# Fitting a nanobody to an acidic patch on RadC

Charged surfaces are awkward to bind. Their side chains are already comfortable in water, so a binder must replace whatever hydration it strips away. This site on the bacterial DNA repair protein RadC sets a helix rich in carboxylates beside a short strand and an acidic loop, with a few positive charges nearby.

The target sequence: MSDNTTIEPSPSLAEVKLSYKSKKPTGSFPQVTSPDEAEQVLRQVWNNDHIQLREEFVVLLLNNNKHCIGWSKISSGGTTATIVDPSAIFQVALLANATSIVVAHNHPSGNLDPSKADKTLTQRIKKSGDMLGITLEDHIILTADGYVSFRAKGLL

The starting nanobody: EVQLLESGGGLVQPGGSLRLSCAASGRTFDISAMGWFRQAPGKGREFVATIRWSFGRTYYGDSVKGRFTISRDNSKNTAYLQMNSLRAEDTAVYYCAAQDEEGGSLRLPEYFAYWGQGTQVTVSS

Structure prediction before any mutation:
Amino acid sequence: MSDNTTIEPSPSLAEVKLSYKSKKPTGSFPQVTSPDEAEQVLRQVWNNDHIQLREEFVVLLLNNNKHCIGWSKISSGGTTATIVDPSAIFQVALLANATSIVVAHNHPSGNLDPSKADKTLTQRIKKSGDMLGITLEDHIILTADGYVSFRAKGLL
Amino acid sequence: EVQLLESGGGLVQPGGSLRLSCAASGRTFDISAMGWFRQAPGKGREFVATIRWSFGRTYYGDSVKGRFTISRDNSKNTAYLQMNSLRAEDTAVYYCAAQDEEGGSLRLPEYFAYWGQGTQVTVSS
């Protein structure tokens, strides 16, 4: 009497998988252990045509040995505080299995002073990272002719 | 403290070349950048060139780009400014300067903690 037909899984059910793959050995990636090393990597990945054009926000993804295993541009245009969501930063950090991050944005005007919005965003990112076990190592403000490190200025 | 010893200034004809040197002594492990500013009589201090100590990234003022080259020798704690195609408007006192903090502007003098006494460069017309 009873039909032993197994109910097929619903076709609306999704399976989510995570992966990260690099074509290069981890030891070939640059180490980021200081603000100057962070600036060097940031200038390699930043589009120089945009530094004086508009604000952009970038994250560097670090492993336990402080090698930069990846990077991502999180936003472009607008003010940093209004268009940067910490969840967007930590989506990429978690997918790459980063243990720490450096974040950066540029000031097209050349002004090196952090704004109140920059400081508030930095604290939100730090707090979110602390809860996830991902250390915010620094926040770099980049200009065409210089940079500011939140860590070196005691703002972090 | 860091002390900066400048050399290489002098008198040169237009189109000529000079090479300035700036040797750092004292607590040189703290140096993050070195460079030159210049001041002509009756004018303000002008950014000339700066080099980041760690990786050798260079920055130049618009008036000297293409004619001047800054370099460094970390083993001697010395920066060099090669000045080619000199012009009368290059006449000034050239001050070597150094930063001891990571970051900051490489073109604004208030970000430089240490200064040499200056060396005169004169380009006779």
């Amino acid at each position: 009497m009873s039909d032993n037909t197994t109910i097929e899984p619903s076709p609306s059910l999704a399976e989510v998988k995570l992966s990260y793959k690099s074509k290069k050995p981890t030891g070939s990636f640059p180490q980021v252990t200081s603000p100057d090393e962070a600036e060097q990597v940031l200038r390699q990945v930043w589009n120089n045509d945009h530094i004086q054009l508009r604000e952009e926000f970038v994250v560097l993804l670090l492993n336990n040995n402080k090698h930069c295993i990846g990077w991502s541009k999180i936003s472009s245009g607008g003010t940093t505080a209004t268009i940067v969501d910490p969840s967007a930063i930590f989506q990429v950090a978690l997918l790459a299995n980063a243990t720490s991050i450096v974040v950066a944005h540029n000031h097209p005007s050349g002004n090196l002073d952090p704004s109140k919005a920059d400081k508030t965003l930095t604290q939100r990112i730090k707090k979110s990272g602390d809860m996830l076990g991902i250390t915010l190592e620094d926040h770099i403000i980049l200009t065409a002719d210089g940079y500011v490190s939140f860590r070196a200025k005691g703002l972090l | 403290e860091v002390q900066l010893l400048e050399s290489g200034g002098g008198l040169v004809q237009p189109g000529g070349s000079l090479r300035l040197s700036c040797a750092a002594s004292g607590r040189t492990f703290d140096i993050s950048a070195m460079g030159w500013f210049r001041q002509a009589p009756g004018k303000g201090r002008e950014f000339v060139a700066t080099i980041r100590w760690s990786f050798g990234r260079t920055y130049y003022g618009d008036s000297v780009k293409g004619r001047f080259t800054i370099s460094r020798d970390n083993s001697k704690n010395t920066a060099y400014l090669q000045m080619n195609s000199l012009r009368a408007e290059d006449t000034a006192v050239y001050y070597c300067a150094a930063q001891d903090e990571e970051g900051g502007s490489l073109r604004l003098p208030e970000y430089f903690a240490y200064w040499g006494q200056g060396t005169q460069v004169t380009v006779s017309s």

Every structure here is computed, and every effect on binding comes from a model's assessment of the interface, with nothing measured. Residues are numbered sequentially along each chain, without an antibody numbering scheme.

At the outset, the binder's CDR2 loop lies against the target's helix around Asp36 to Gln40, while CDR3 reaches the target's Asp145 and Tyr147. A script picks the swaps and applies them to the running best, initially the starting nanobody.

## 1. Does E102Y/G103Y hurt or help binding?

It hurts, the model predicts. In the binder's CDR3, Glu102 packs against the target's Pro35 and Asp36, while Gly103 makes a backbone hydrogen bond to the target's Tyr147. Removing the glutamate should relieve repulsion from Asp36, yet with two tyrosines the model cannot place the binder reliably. The rings may be too bulky here, though neither can be blamed individually.

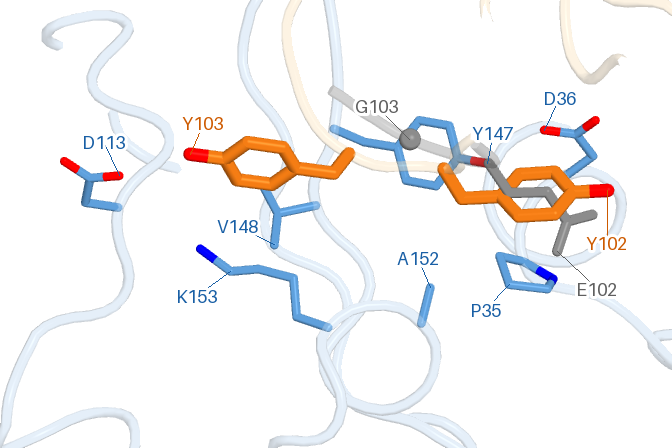
E102Y/G103Y near the target's Pro35, Asp36 and Tyr147, with old side chains in gray, new ones in orange and target residues in blue. Only one of the repeated predictions is pictured each time, with dashes for its possible hydrogen bonds; the text counts only contacts that most of the models share.

## 2. Would L106D be a gain or a loss?

A predicted loss. The binder's Leu106, in CDR3, shares a backbone-to-backbone hydrogen bond with the target's Asp145. Aspartate could in principle keep that bond, but no convincing complex emerges. A plausible reason is that it brings a negative charge close to an acidic loop.

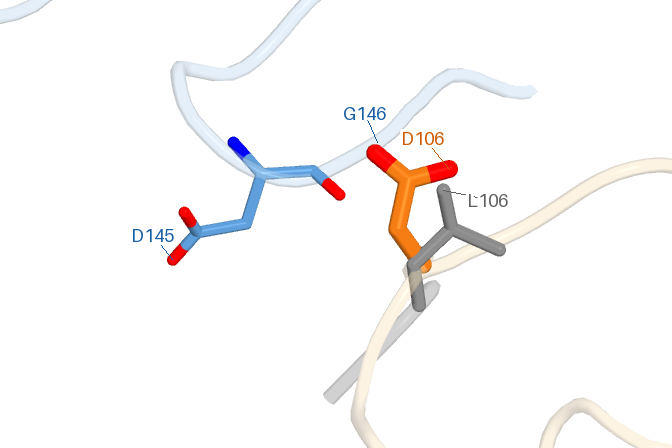
L106D beside the target's Asp145 and Gly146.

## 3. What happens if we go with R52K/R57G/E102Y/G103K?

Predicted binding gets weaker. In the binder's CDR2, Arg52 forms a salt bridge with the target's Glu39 and leans on its Tyr147, while Arg57 rests against the target's Arg43. Lysine keeps the charge at 52 but lacks arginine's flat, multi-pronged tip. With both arginines gone and CDR3 positions 102 and 103 enlarged again, the binding mode becomes uncertain, and the cause could lie in either loop.

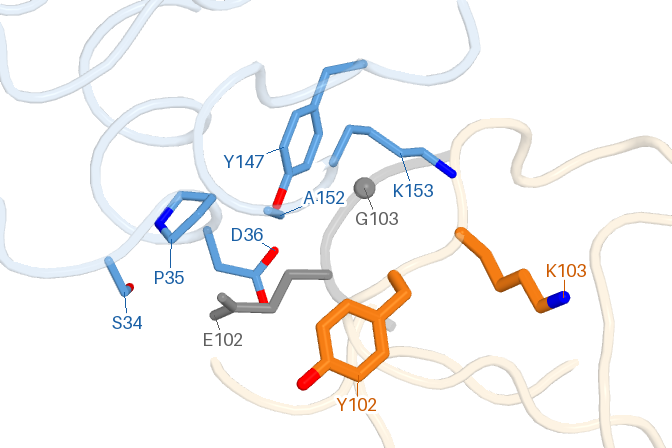
E102Y/G103K laid onto the earlier pose, near the target's Pro35, Asp36 and Tyr147.

## 4. Is S54R a help or a hindrance?

A help, according to the model. The binder's Ser54, in CDR2, hydrogen-bonds to the target's Asp36. Arginine reaches further, packing against the target's Glu37 and forming a salt bridge with it. A long, positive side chain seems to suit this acidic helix, enough to outweigh a lost salt bridge between the binder's Glu101 and the target's Lys153. This design becomes the running best.

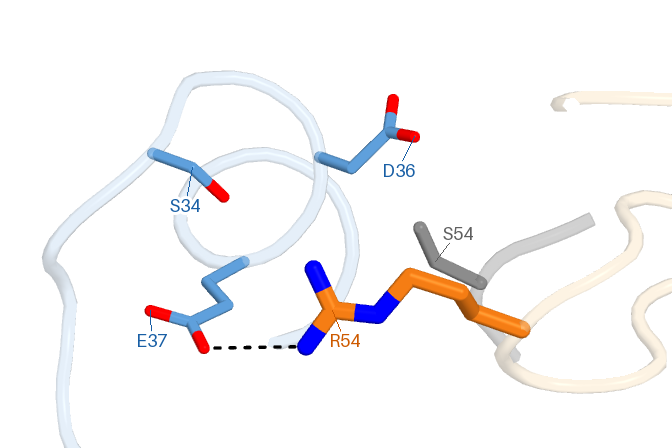
S54R with the target's Ser34, Asp36 and Glu37.

## 5. Does G103E/G104I bring a gain or a loss?

A large loss in predicted binding. Both CDR3 glycines use their backbones to hydrogen-bond with the target's Tyr147, and without them the model finds no dependable fit. Glycine can approach closely and adopt bends that other residues resist, so the added side chains may crowd the strand or reshape the loop.

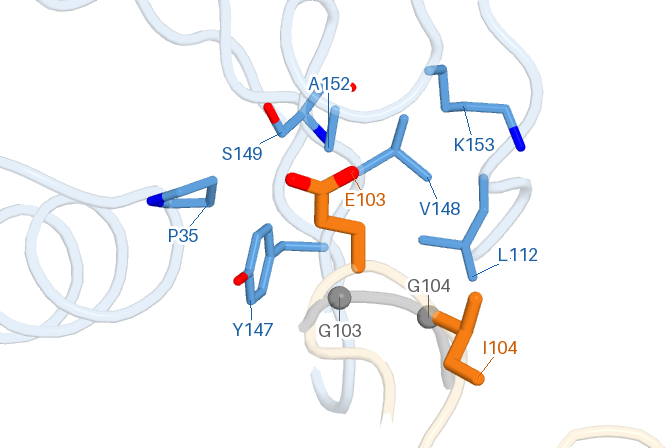
G103E/G104I laid onto the earlier pose, near the target's Tyr147, Val148 and Ser149.

## 6. What does E102A/Y111D do to binding?

It improves greatly in the prediction. The binder's Glu102 had been hydrogen-bonded to the backbone of the target's Asp36, close to that residue's negative charge. Ala102 sits elsewhere, pairing backbones with the target's Ser149 and packing on its Ala152. The binder's Glu101 takes over contact with the target's Pro35 and makes a backbone hydrogen bond to Tyr147, as the binder's Gly103 gives one up.

Further along CDR3, Tyr111 had packed on the target's Leu112, which Asp111 only grazes, and the binder's Tyr59 leaves the target's Asp145. Less repulsion and better strand pairing could explain the gain, but neither swap is tested alone. Both enter the running best.

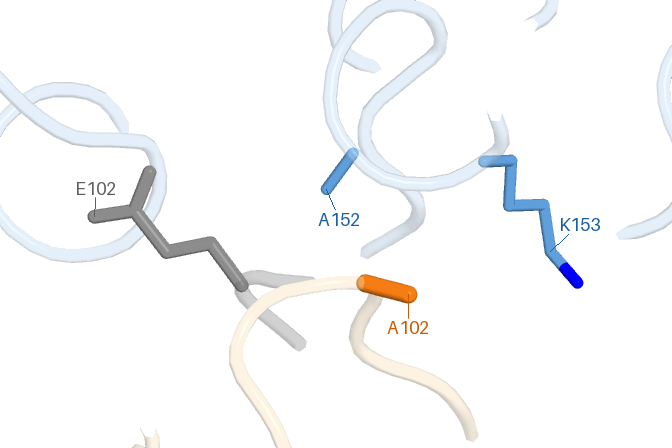
E102A near the target's Ala152 and Lys153, with the old binder laid onto the new pose.

## 7. Does E101D/R107K help or hurt?

Neither: predicted binding is about the same. Both CDR3 swaps preserve charge. The binder's Asp101 keeps the packing on the target's Pro35 and the backbone bond to Tyr147, and Lys107 keeps the salt bridge to the target's Asp145. These contacts seem to tolerate somewhat shorter side chains. The running best stays as it is.

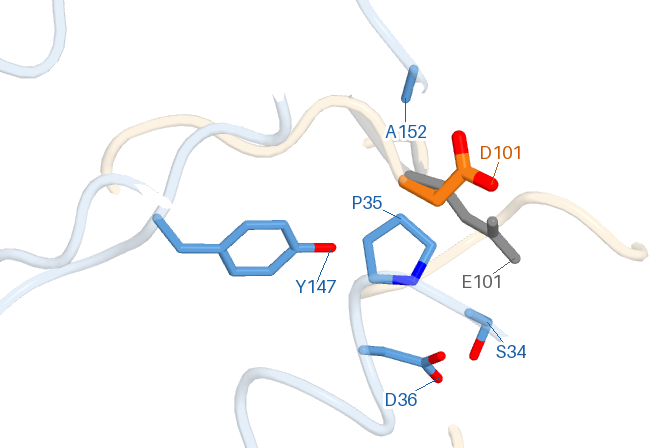
E101D among the target's Pro35, Asp36 and Tyr147.

## 8. Is R54S a gain or a loss?

A loss, by the model's estimate. In the running best, the binder's Arg54 now forms its salt bridge with the target's Asp36. Restoring serine leaves hydrogen bonds to that residue but no charge pairing, and the binder's Phe55 also loses touch with Asp36. Arginine has now beaten serine in two backgrounds, which supports a positive charge here.

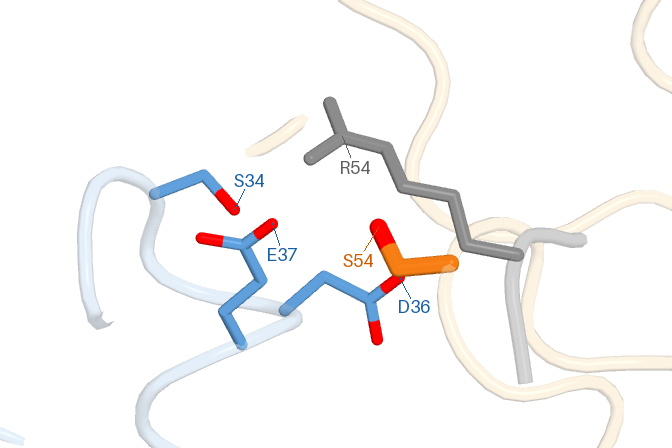
R54S with the target's Ser34, Asp36 and Glu37.

## 9. What happens with F55L/G104H?

Binding is predicted to get much weaker. The binder's Phe55, in CDR2, covers the target's Asp36, Glu37 and Gln40, while Gly104 pairs backbones with the target's Tyr147. The variant has no trustworthy pose. Leucine gives up a flat ring and histidine adds one where there was no side chain, so either could be responsible.

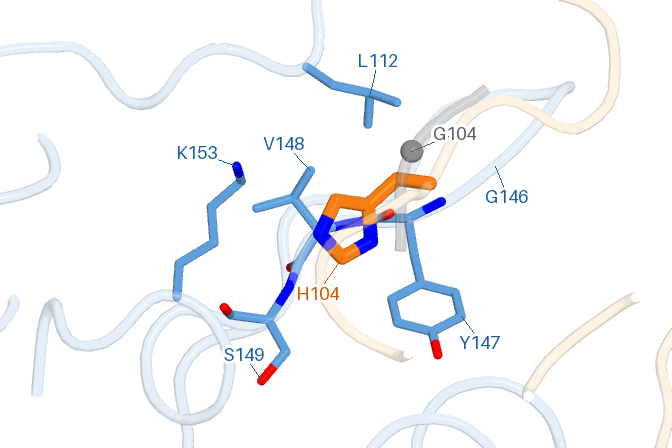
G104H laid onto the earlier pose, near the target's Leu112, Tyr147 and Val148.

## 10. Will G104P/R107Y hurt or help?

It hurts badly in the model, which no longer settles on a complex. Proline stiffens the binder's backbone at 104 and has no amide hydrogen, a poor prospect for pairing with the target's Tyr147. Tyrosine at 107 cannot replace arginine's salt bridge to the target's Asp145. Two CDR3 attachments are thus disturbed at once.

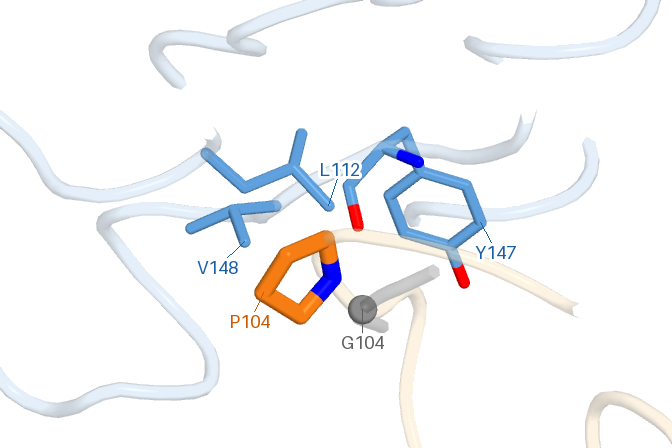
G104P laid onto the earlier pose, beside the target's Leu112, Tyr147 and Val148.

## 11. Would F55L/R57S count as a gain or a loss?

A large predicted loss. Leucine again replaces the binder's ring against the target's Asp36, Glu37 and Gln40. Serine removes the binder's positive Arg57 from beside the target's Arg43, which might seem a relief. Yet the model cannot dock the variant with confidence, and the old contacts do not reveal which CDR2 swap matters more.

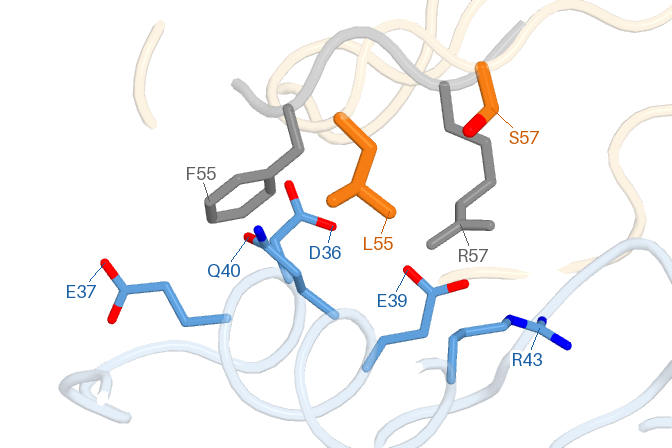
F55L/R57S near the target's Asp36, Glu37, Gln40 and Arg43.

## 12. How does binding respond to R57G/R107K?

It gets much weaker in the prediction. The binder's Lys107 still bridges to the target's Asp145, but Gly57 makes no lasting contact. The binder's Arg52 loses its packing on the target's Tyr147 and now lies near the like-charged Arg43.

Since R107K was tolerated in design 7, suspicion falls on R57G, although it is not isolated. Arg57 may help hold CDR2 in shape.

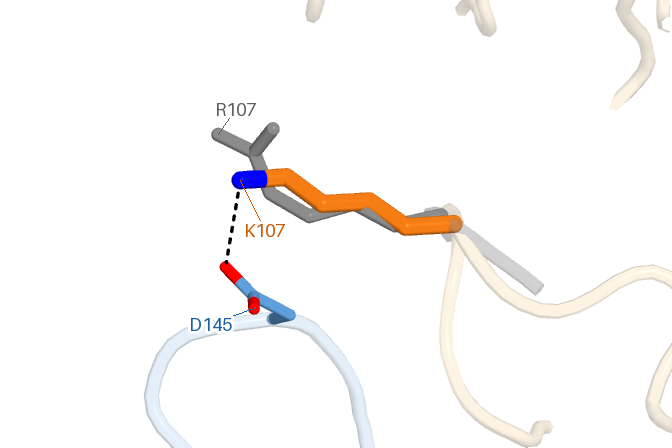
R107K beside the target's Asp145.

## 13. Does S32R/F55N/E101P/R107S help or hurt?

It is predicted to hurt a great deal. The binder's Ser32, in CDR1, only brushes the target's Tyr147, and arginine adds considerable bulk there. Asn55 removes the ring from the target's helix, Pro101 constrains a backbone that bonds to Tyr147, and Ser107 gives up the charge facing the target's Asp145. With all three loops altered, no reliable pose remains and no single cause stands out.

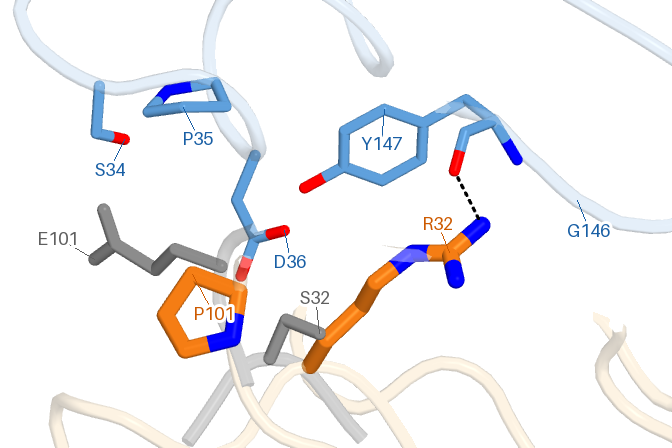
E101P and S32R near the target's Pro35, Asp36 and Tyr147.

## 14. Is I31L/F55V/E101D/R107K a gain or a loss?

A predicted gain. The binder's residue 31, in CDR1, has no stable target contact before or after. Val55 packs on the target's Glu37 and Gln40 but leaves Asp36, where the binder's Arg54 adds a backbone hydrogen bond while also packing on the target's Ser34. The binder's Ser32 gains a hydrogen bond to the target's Tyr147, and Arg57 parts from the target's Arg43.

Asp101 and Lys107 keep their predecessors' contacts, though the binder's Asp101 is now near the target's negative Asp36. That pair made little difference in design 7, hinting that I31L, F55V or the combination lets the loops settle better. All four swaps join the running best.

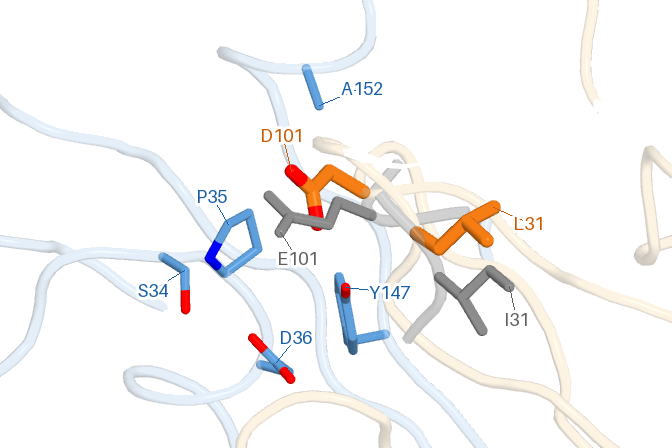
E101D and I31L, with the target's Pro35, Asp36 and Tyr147.

## 15. What happens if we make G104Q?

Predicted binding gets far weaker. The binder's Gly104 pairs backbones with the target's Tyr147, and this swap alone is enough to leave the complex unresolved. Like isoleucine, histidine and proline before it, glutamine probably needs room or a backbone shape that this spot cannot offer.

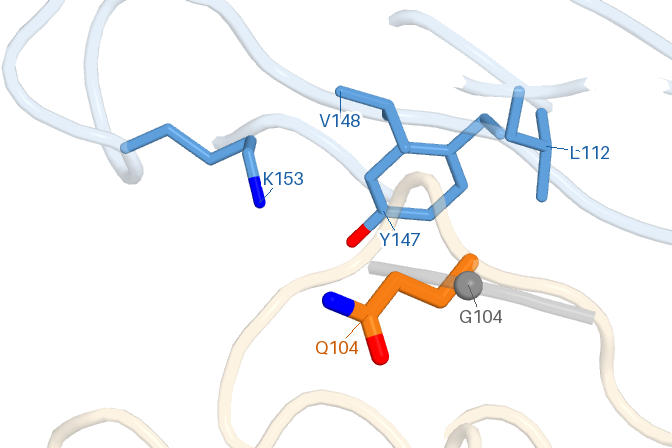
G104Q laid onto the earlier pose, near the target's Leu112, Tyr147 and Val148.

## 16. Does Y59W/D101E/G104A/L106V hurt or help?

It hurts severely, the model suggests, and no clear pose survives. Tryptophan enlarges the binder's Tyr59, a CDR2 residue that hardly reaches the target's Glu39. Glu101 restores a residue accepted earlier. Ala104 and Val106 alter two positions whose backbones bond to the target's Tyr147 and Asp145, respectively. Even a methyl group may be too much at 104, but the accompanying swaps leave that unproven.

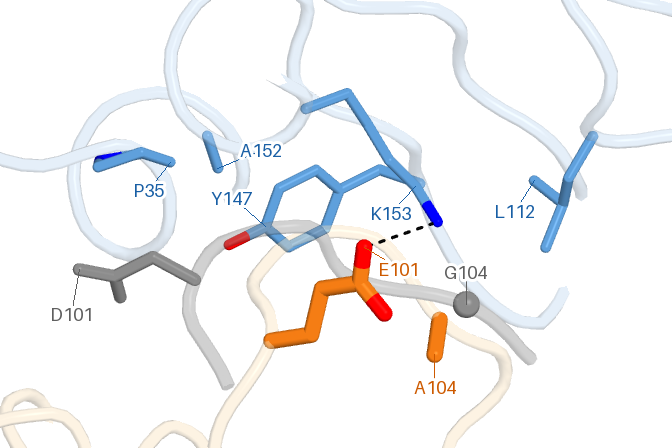
G104A and D101E near the target's Pro35, Leu112 and Tyr147.

## 17. Would A102H be a gain or a loss?

A large loss in the prediction. The binder's His102 keeps alanine's backbone bond to the target's Ser149 and its packing on Ala152, then adds a hydrogen bond to Ala152's backbone and contact with Lys153. However, the binder's Ser32 and Asp101 both lose their hydrogen bonds to the target's Tyr147. The larger side chain seems to win local contacts by disturbing more valuable ones.

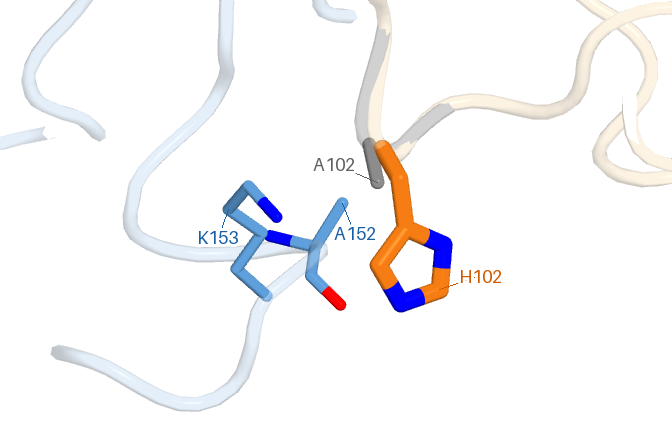
A102H beside the target's Ala152 and Lys153.

## What this target wants

The best overall is design 14, carrying I31L/S54R/F55V/E101D/E102A/R107K/Y111D. Its interface is modelled with confidence, and its predicted binding is far better than the starting nanobody's.

Its sequence: EVQLLESGGGLVQPGGSLRLSCAASGRTFDLSAMGWFRQAPGKGREFVATIRWRVGRTYYGDSVKGRFTISRDNSKNTAYLQMNSLRAEDTAVYYCAAQDDAGGSLKLPEDFAYWGQGTQVTVSS

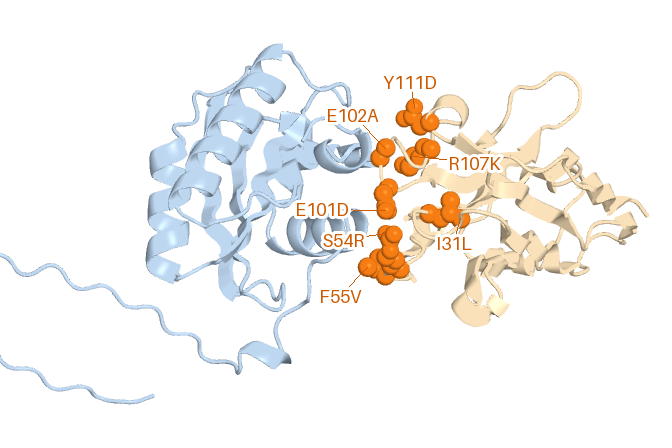
The final complex, with the target in pale blue, the binder in pale orange and side chains that differ from the start as orange spheres.

The predictions favor positive side chains facing the target's carboxylates: binder Arg54 at Asp36, Arg52 at Glu39, and lysine or arginine at 107 for Asp145. Position 54 has the most direct support. Valine at binder position 55 fits against the target's Glu37 and Gln40, so a ring is not essential there.

They also favor a close backbone fit, with binder positions 101, 102, 104 and 106 bonding to the target's Tyr147, Ser149, Tyr147 and Asp145, respectively, and binder Ser32 adding a bond to Tyr147. That fit goes with aspartate or glutamate at 101, a small alanine at 102, glycine at 104 and leucine at 106.

They argue against replacing the binder's Gly104, adding bulk at 102 or putting a negative charge at 106. Designs that change Gly103 or Arg57 also fare worse, though always alongside other swaps, so both are best kept.